# Tuning a helical minibinder against RidA

The target was the enamine deaminase RidA from Erwiniaceae, or possibly one domain of it. Its site spanned helices and neighbouring loops, where charged side chains lay alongside aromatic and small nonpolar ones.

Target sequence: MNDDIQTINRHDVANVGHYSHCCAAQGLIFVSGQLPATDAGDMLSGESFARQTRQVFHNLDRCLQQAGVSAERLVMVRVYLSDIHHWDEFNRLYAAWLPHNKPARAVIAVSRLHHGVAIEIEAIAAAGSR

Starting minibinder, 69 residues: MSRREEYRAALERASERELERAVQAWLSMDDDEPAKIKVGGEEFPLDDDEFVVLLFEFLRAEAREEARR

Predicted complex (target, then binder):
């Protein structure tokens, strides 16, 4: 086992499949793609785009919190939308969620997302305040 | 007192339970009939983007203060 790579999982939700919620290495925290699953494990497929997006933001916040940081430490955000027509609504919700930090960002439409969800987000954060 | 200052004052008065309820209401909000939430003794609409901005700004500032203790 390589002790300069740390896997980090939320302890407030059930274990995920064959991946970690986060991996920390080289001063960075890599956050796996977050889907709009509730803390109870219910996937919000078919719910409004805004509701799915808010859930993904919450899931990101919880992963970052488990890794000892907050969304203020984000350096890269990659957003996958099932429909590009959600772009303006996504941007409004995103600006309210993260109004001051402006990490590098990509917002891309894809043909399909797992479970038929409308949005998935992966991210990278800077580790620790040092 | 401006609306921003009123929101901040209400957030500073809020209990931890009130703040958690505000986050949960925001997560489950019906886009057609958005929730109002009582924070620090006042009711605020969760569909007001400025309130949401200040809510998360406040929560992140509290997390920074806790980390410095």
């Amino acid at each position: 086992m390589n002790d300069d790579i740390q896997t980090i999982n939320r302890h407030d939700v059930a274990n995920v499949g064959h991946y970690s919620h986060c991996c920390a290495a080289q001063g960075l925290i890599f956050v796996s793609g977050q889907l709009p699953a509730t803390d109870a494990g219910d996937m919000l497929s078919g719910e409004s785009f805004a509701r799915q997006t808010r859930q993904v933001f919450h899931n990101l916040d919880r992963c970052l919190q488990q890794a000892g940081v907050s969304a203020e430490r984000l350096v890269m955000v990659r957003v996958y939308l099932s429909d590009i027509h959600h772009w303006d609504e996504f941007n409004r919700l995103y600006a309210a969620w993260l109004p001051h930090n402006k990490p590098a960002r990509a917002v891309i439409a894809v043909s399909r997302l797992h479970h038929g969800v409308a949005i998935e987000i992966e991210a990278i954060a800077a580790a620790g305040s040092r | 007192m401006s609306r921003r200052e009123e929101y901040r004052a209400a957030l500073e008065r809020a209990s931890e339970r009130e703040l958690e309820r505000a986050v949960q209401a925001w997560l489950s909000m019906d886009d057609d009939e958005p929730a109002k939430i009582k924070v620090g003794g006042e009711e605020f609409p969760l569909d007001d983007d400025e309130f949401v901005v200040l809510l998360f700004e406040f929560l992140r500032a509290e997390a920074r203060e806790e980390a410095r203790r």

At the start, the binder's helix 2 and the following loop gathered around target R54. Its helix 3 lay against target A96 and P99 and formed salt bridges with target R92, D61 and E72. All structures and binding effects described here were computed, not measured in a laboratory. Each mutant was made from the best design so far, called the reference, and compared with it.

## 1. V52M

The V52M mutant was predicted to bind more weakly than the reference. Binder V52, on helix 3, had only grazed target A96, and with methionine there the binder could not be placed reliably. The longer side chain may have lacked room. Valine stayed.

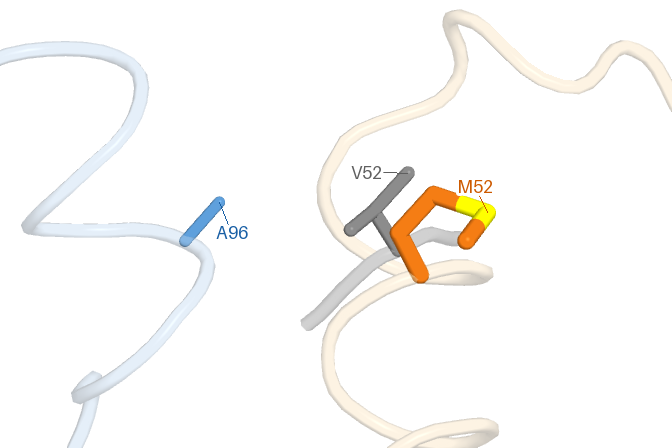
Binder change V52M beside target A96, with the old side chain in gray, the new one in orange and the target in blue. Throughout, dashed lines are the polar contacts of just the one model drawn; the text follows the consensus of the predictions, so the two can differ.

## 2. V53G

Versus the reference, V53G bound better in the prediction. Binder V53, on helix 3, had rested against target A96 and P99, which glycine hardly reached. However, binder D49 now packed against target R92, and binder V52 against target A96. Glycine usually costs helix stability, but removing the side chain perhaps let this helix settle closer. The mutant became the reference.

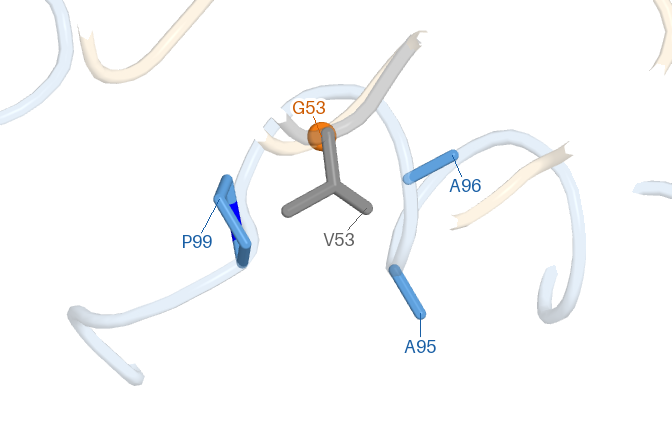
Binder change V53G with target A95, A96 and P99.

## 3. D31N, D49L and V52F

Given D31N, D49L and V52F, binding was expected to be greatly diminished. Binder D31, in the loop, and D49, on helix 3, had formed salt bridges with target R54 and R92 respectively, while binder V52 sat against target A96. No dependable complex emerged, so the loss of charge could not be separated from the added bulk. None of the changes was kept.

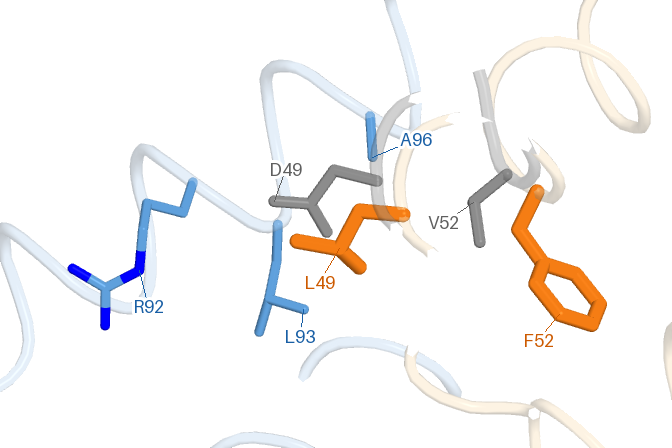
Binder changes D49L and V52F with target R92, L93 and A96.

## 4. R60W

The R60W mutant was predicted to bind far more weakly than the reference. Binder R60, on helix 3, had made a salt bridge with target D61, lain against target E72 and hydrogen-bonded to the backbone of target W97. Tryptophan lacks arginine's charge and flexible reach, which may explain why no convincing binding position was found. The reference stood.

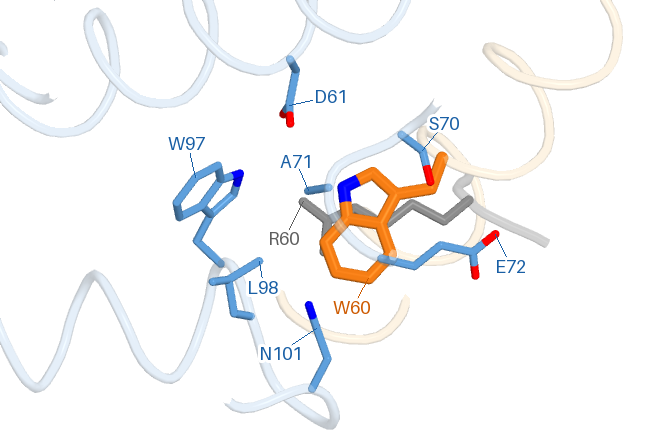
Binder change R60W among target residues including D61, E72 and W97.

## 5. L27V and R60W

Versus the reference, L27V with R60W was computed to bind far worse. Binder L27, on helix 2, had leaned on target R54 and H58, and the mutant's placement was too uncertain to interpret. R60W alone had already done comparable harm, so this said little about valine. Both changes were discarded.

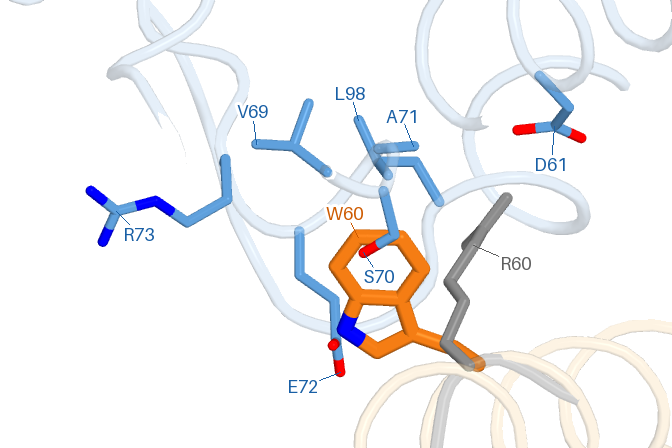
Binder change R60W, overlaid on the reference's pose, near target D61, E72 and L98.

## 6. D31R and F56Y

Given D31R and F56Y, binding was expected to be diminished. Binder D31 had hydrogen-bonded to target S48 and paired with target R54. Arginine instead paired with target E89 and approached the like-charged target R92, plausibly a poor exchange. On helix 3, binder Y56 met target W97 as phenylalanine had, while binder D49 lost its packing against target A96. Neither change was adopted.

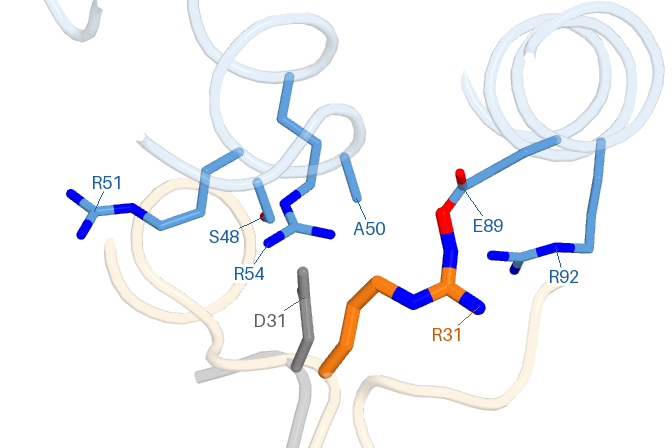
Binder change D31R with target residues including S48, R54, E89 and R92.

## 7. A63R

The A63R mutant was predicted to bind about as strongly as the reference. Binder A63, on helix 3, had made no consistent contact. Arginine brought its positive charge near target R62, and binder W26 lost its packing against target F57, with little apparent net cost. The reference was unchanged.

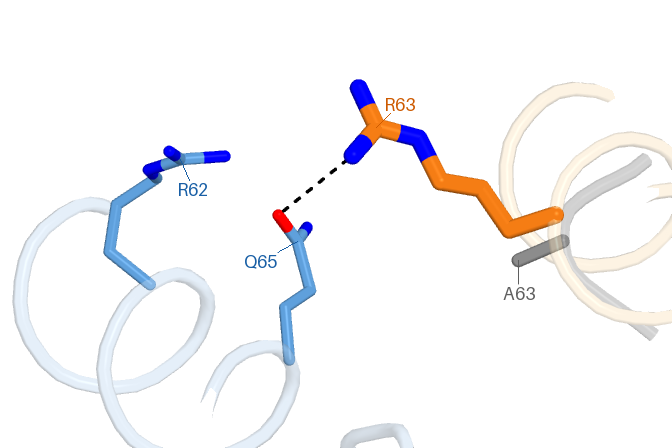
Binder change A63R with target R62 and Q65.

## 8. F56V

Versus the reference, F56V bound far worse in the prediction. Binder F56 had rested on target W97, and the valine mutant had no well-defined bound arrangement. A short, branched side chain probably could not replace the ring's broad contact surface. The change was dropped.

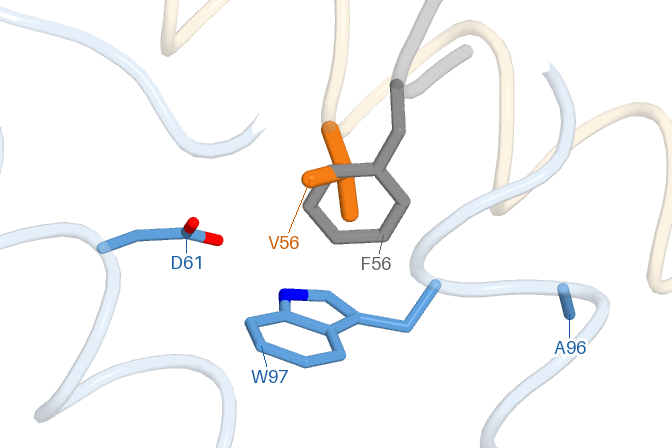
Binder change F56V with target D61, A96 and W97.

## 9. F56Y and A63R

Given F56Y and A63R, binding was expected to improve. Binder Y56 kept the contact with target W97, and binder R63 only brushed target Q65. Binder L27 gained a backbone hydrogen bond to target R51, while binder W26 and D49 lost their packing against target F57 and A96 respectively.

A63R alone had been neutral, so tyrosine appeared to help, at least in this pairing, although the contacts did not show clearly why. That also cast suspicion on D31R in mutant 6. Both F56Y and A63R were carried forward.

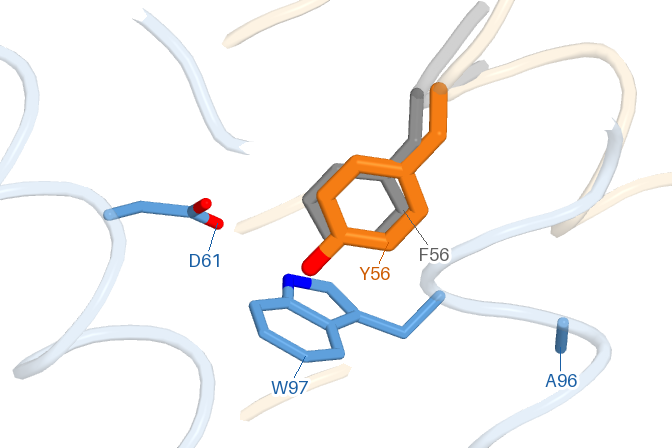
Binder change F56Y with target D61, A96 and W97.

## 10. Q24R, L27V and R60W

The mutant carrying Q24R, L27V and R60W was predicted to bind more strongly than the reference. On helix 2, binder Q24 had skimmed target H58, whereas arginine formed a salt bridge with target D39. Binder V27 kept the backbone hydrogen bonds to target R51 and R54, and its packing shifted from target R54 and H58 to Q55 and H58.

Binder W60 gave up arginine's polar bonds and lay against target D61, S70 and E72. Binder W26 regained target F57, and binder Y56 reached target P99. No single change could be credited, but a substitution that had been very harmful was tolerated in this company. All three entered the reference.

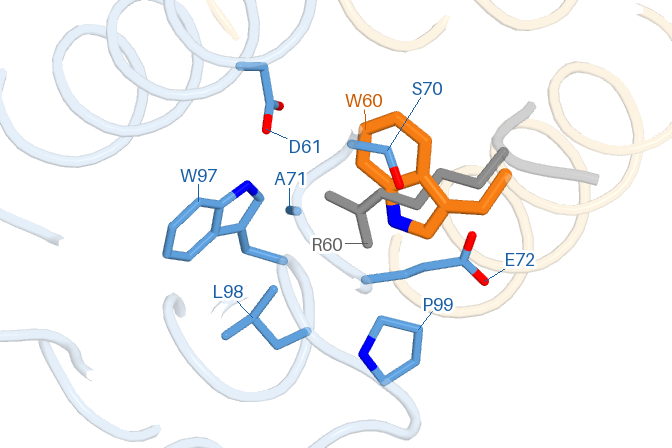
Binder change R60W with target residues including D61, S70 and E72.

## 11. R24Q, M29T and R64N

Versus the reference, the combination of R24Q, M29T and R64N was computed to bind far worse. Binder position 24 traded its salt bridge with target D39 for a hydrogen bond to target H58. On helix 3, position 64 went from a salt bridge to a hydrogen bond with target E72. Binder loop position 29 kept its backbone bond to target R54. Lost charge pairing was a plausible cause, though no change was isolated. None was kept.

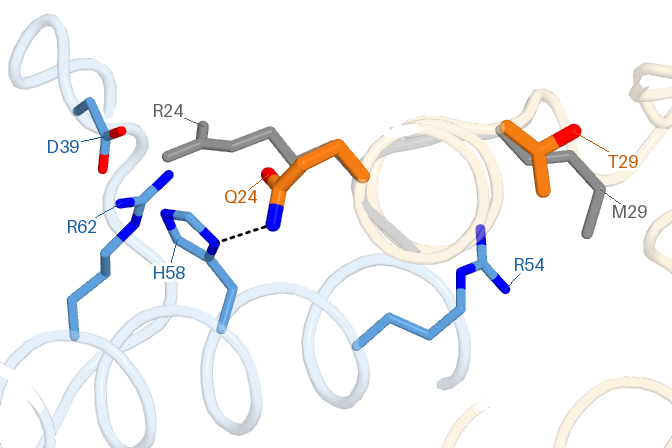
Binder changes R24Q and M29T with target D39, R54, H58 and R62.

## 12. R24D and E57A

Given R24D and E57A, binding was expected to be essentially unaltered. Binder D24 lost the salt bridge to target D39 and made only glancing contact with target H58. On helix 3, binder A57 lost glutamate's hydrogen bond to target H100 but nestled against target P99 and H100. The bridge to target D39 therefore looked dispensable, unless alanine compensated for it. The reference stood.

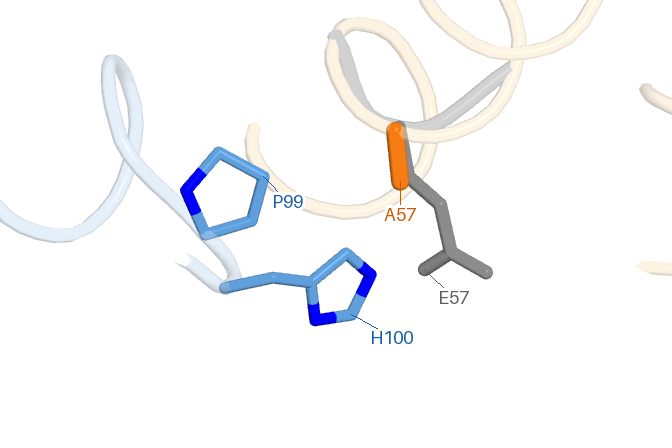
Binder change E57A with target P99 and H100.

## 13. D49R and R64Y

The mutant with D49R and R64Y was predicted to bind far more weakly than the reference. Binder D49 had paired with target R92, whereas arginine scarcely met target R92 or A96. Binder Y64 lost the salt bridge to target E72 and found no lasting partner. Binder R63 now lay against target Q65, close to the positive target R62. Either broken bridge could have explained the decline, and both changes were discarded.

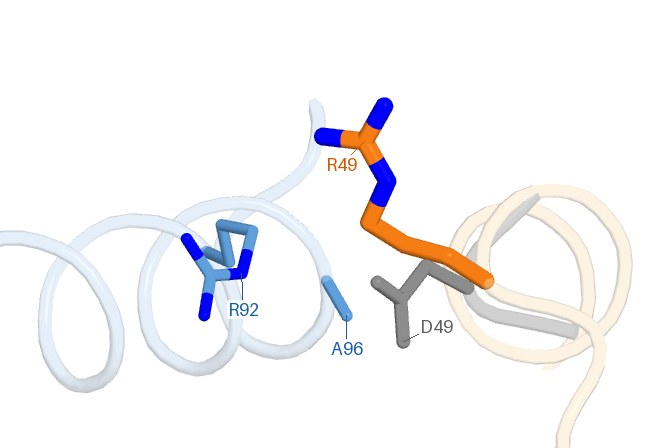
Binder change D49R with target R92 and A96.

## 14. D31L

Versus the reference, D31L bound far worse in the prediction. Binder D31's hydrogen bond to target S48 and salt bridge with target R54 gave way to faint contacts with target S48, A50 and R54. Binder R63 also approached target R62. This single change suggested that the loop needed the carboxylate, whose bonds a nonpolar side chain cannot make. Aspartate stayed.

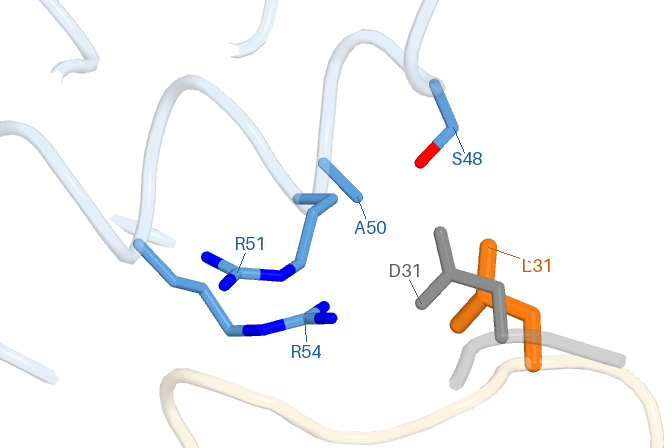
Binder change D31L with target S48, A50, R51 and R54.

## 15. E57A

Given E57A alone, binding was expected to stay about the same. Binder A57 still rested against target H100 without glutamate's hydrogen bond. That bond apparently added little, as often happens when water competes for the same groups. The reference kept E57.

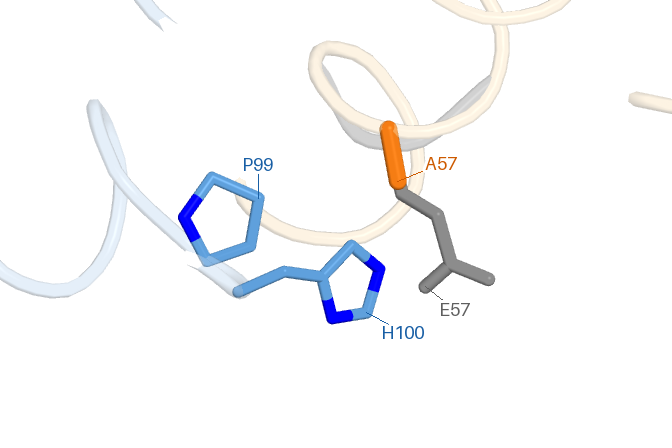
Binder change E57A beside target P99 and H100.

## 16. R8E, S28E and W60R

The mutant carrying R8E, S28E and W60R was predicted to bind more strongly than the reference. Binder position 8, on helix 1, had no persistent contact in either form, and position 28, on helix 2, still only grazed target R51. Binder R60 recovered its salt bridge with target D61 and its hydrogen bond to the backbone of target W97, while binder Y56 lost target P99. The restored arginine seemed the likeliest cause, though the glutamates might have contributed. All three changes were carried forward.

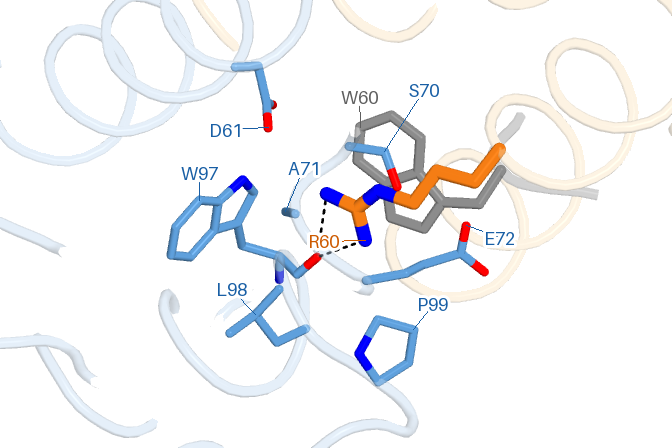
Binder change W60R with target residues including D61, E72 and W97.

## 17. G53P, Y56M and R60F

Versus the reference, the combination of G53P, Y56M and R60F was computed to bind far worse. Binder G53 had sat lightly by target A96 and P99, binder Y56 had covered target W97, and binder R60 had paired with target D61. No trustworthy complex resulted. Proline may have distorted helix 3, but its effect could not be separated from the other losses. Nothing was kept.

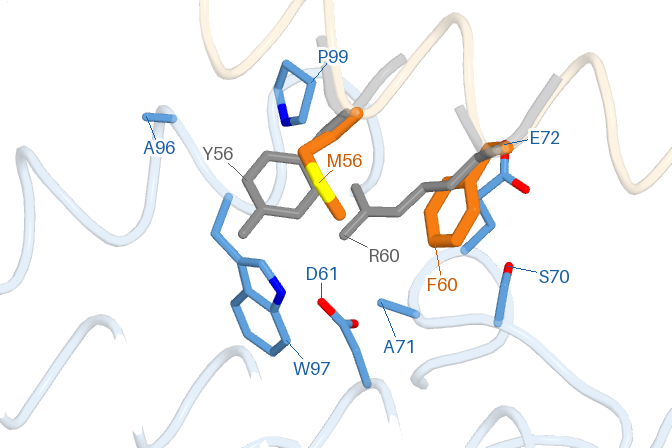
Binder changes R60F and Y56M, overlaid on the reference's pose, near target D61, E72 and W97.

## 18. R24G, M29S and Y56S

Given R24G, M29S and Y56S, binding was expected to be greatly diminished. Binder R24, M29 and Y56 had engaged target D39, R54 and W97 respectively, and the trimmed mutant could not be positioned with confidence. Losing the ring at position 56 echoed F56V, although the other changes may have added to the damage. The reference was retained.

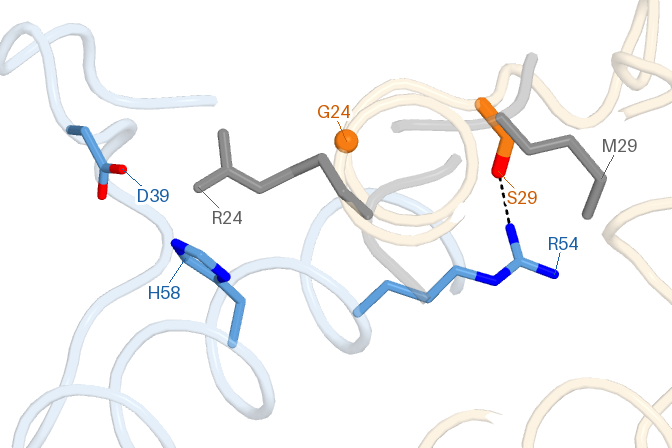
Binder changes M29S and R24G with target D39, R54 and H58.

## 19. R60W

The R60W mutant was predicted to bind more weakly than the reference. Binder W60 spread across target D61, S70, A71 and E72, but lost the salt bridge with target D61 and the hydrogen bond to target W97's backbone. Arginine stayed. This isolated comparison supported its role in mutant 16 and suggested that mutant 10 had improved despite its tryptophan.

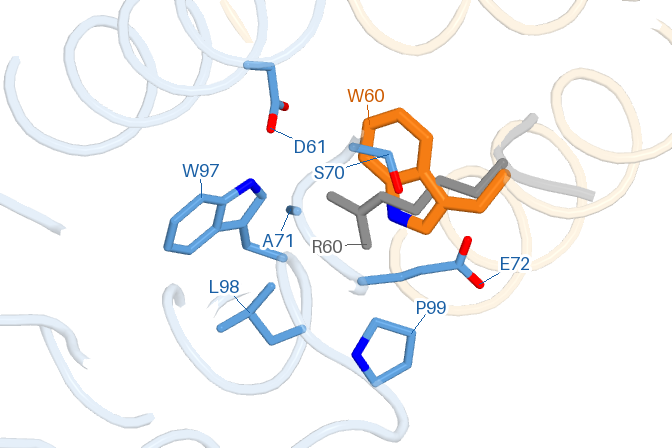
Binder change R60W with target residues including D61, S70, A71 and E72.

## The final design and what the target favored

Mutant 16 was the best design overall, with a confidently modelled interface and far better predicted binding than the start. It carried R8E, Q24R, L27V, S28E, V53G, F56Y and A63R.

Final sequence: MSRREEYEAALERASERELERAVRAWVEMDDDEPAKIKVGGEEFPLDDDEFVGLLYEFLRAERREEARR

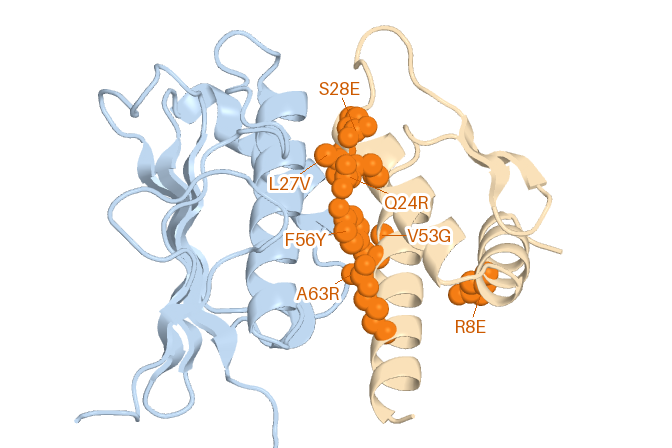
The whole final complex, with the target in pale blue, the binder in pale orange and the side chains that differ from the start as orange spheres.

The predictions favored complementary charges, most clearly aspartate at binder position 31 for target S48 and R54, and arginine at position 60 for target D61 and the W97 backbone. Binder D49 and R64, facing target R92 and E72, also seemed worth preserving, though they were only changed in combinations. Binder W26, V27 and M29 held the region around target R54 through backbone hydrogen bonds and packing, while positions 24 and 57 appeared more forgiving.

Along the binder's helix 3, the predictions favored an aromatic ring at position 56 against target W97, with tyrosine preferred alongside binder R63. They also favored small residues near target A96, namely valine at binder position 52 and glycine at 53. The changes to avoid were extra bulk at 52, loss of the ring at 56, a nonpolar or positive residue at 31, and an aromatic replacement for arginine at 60.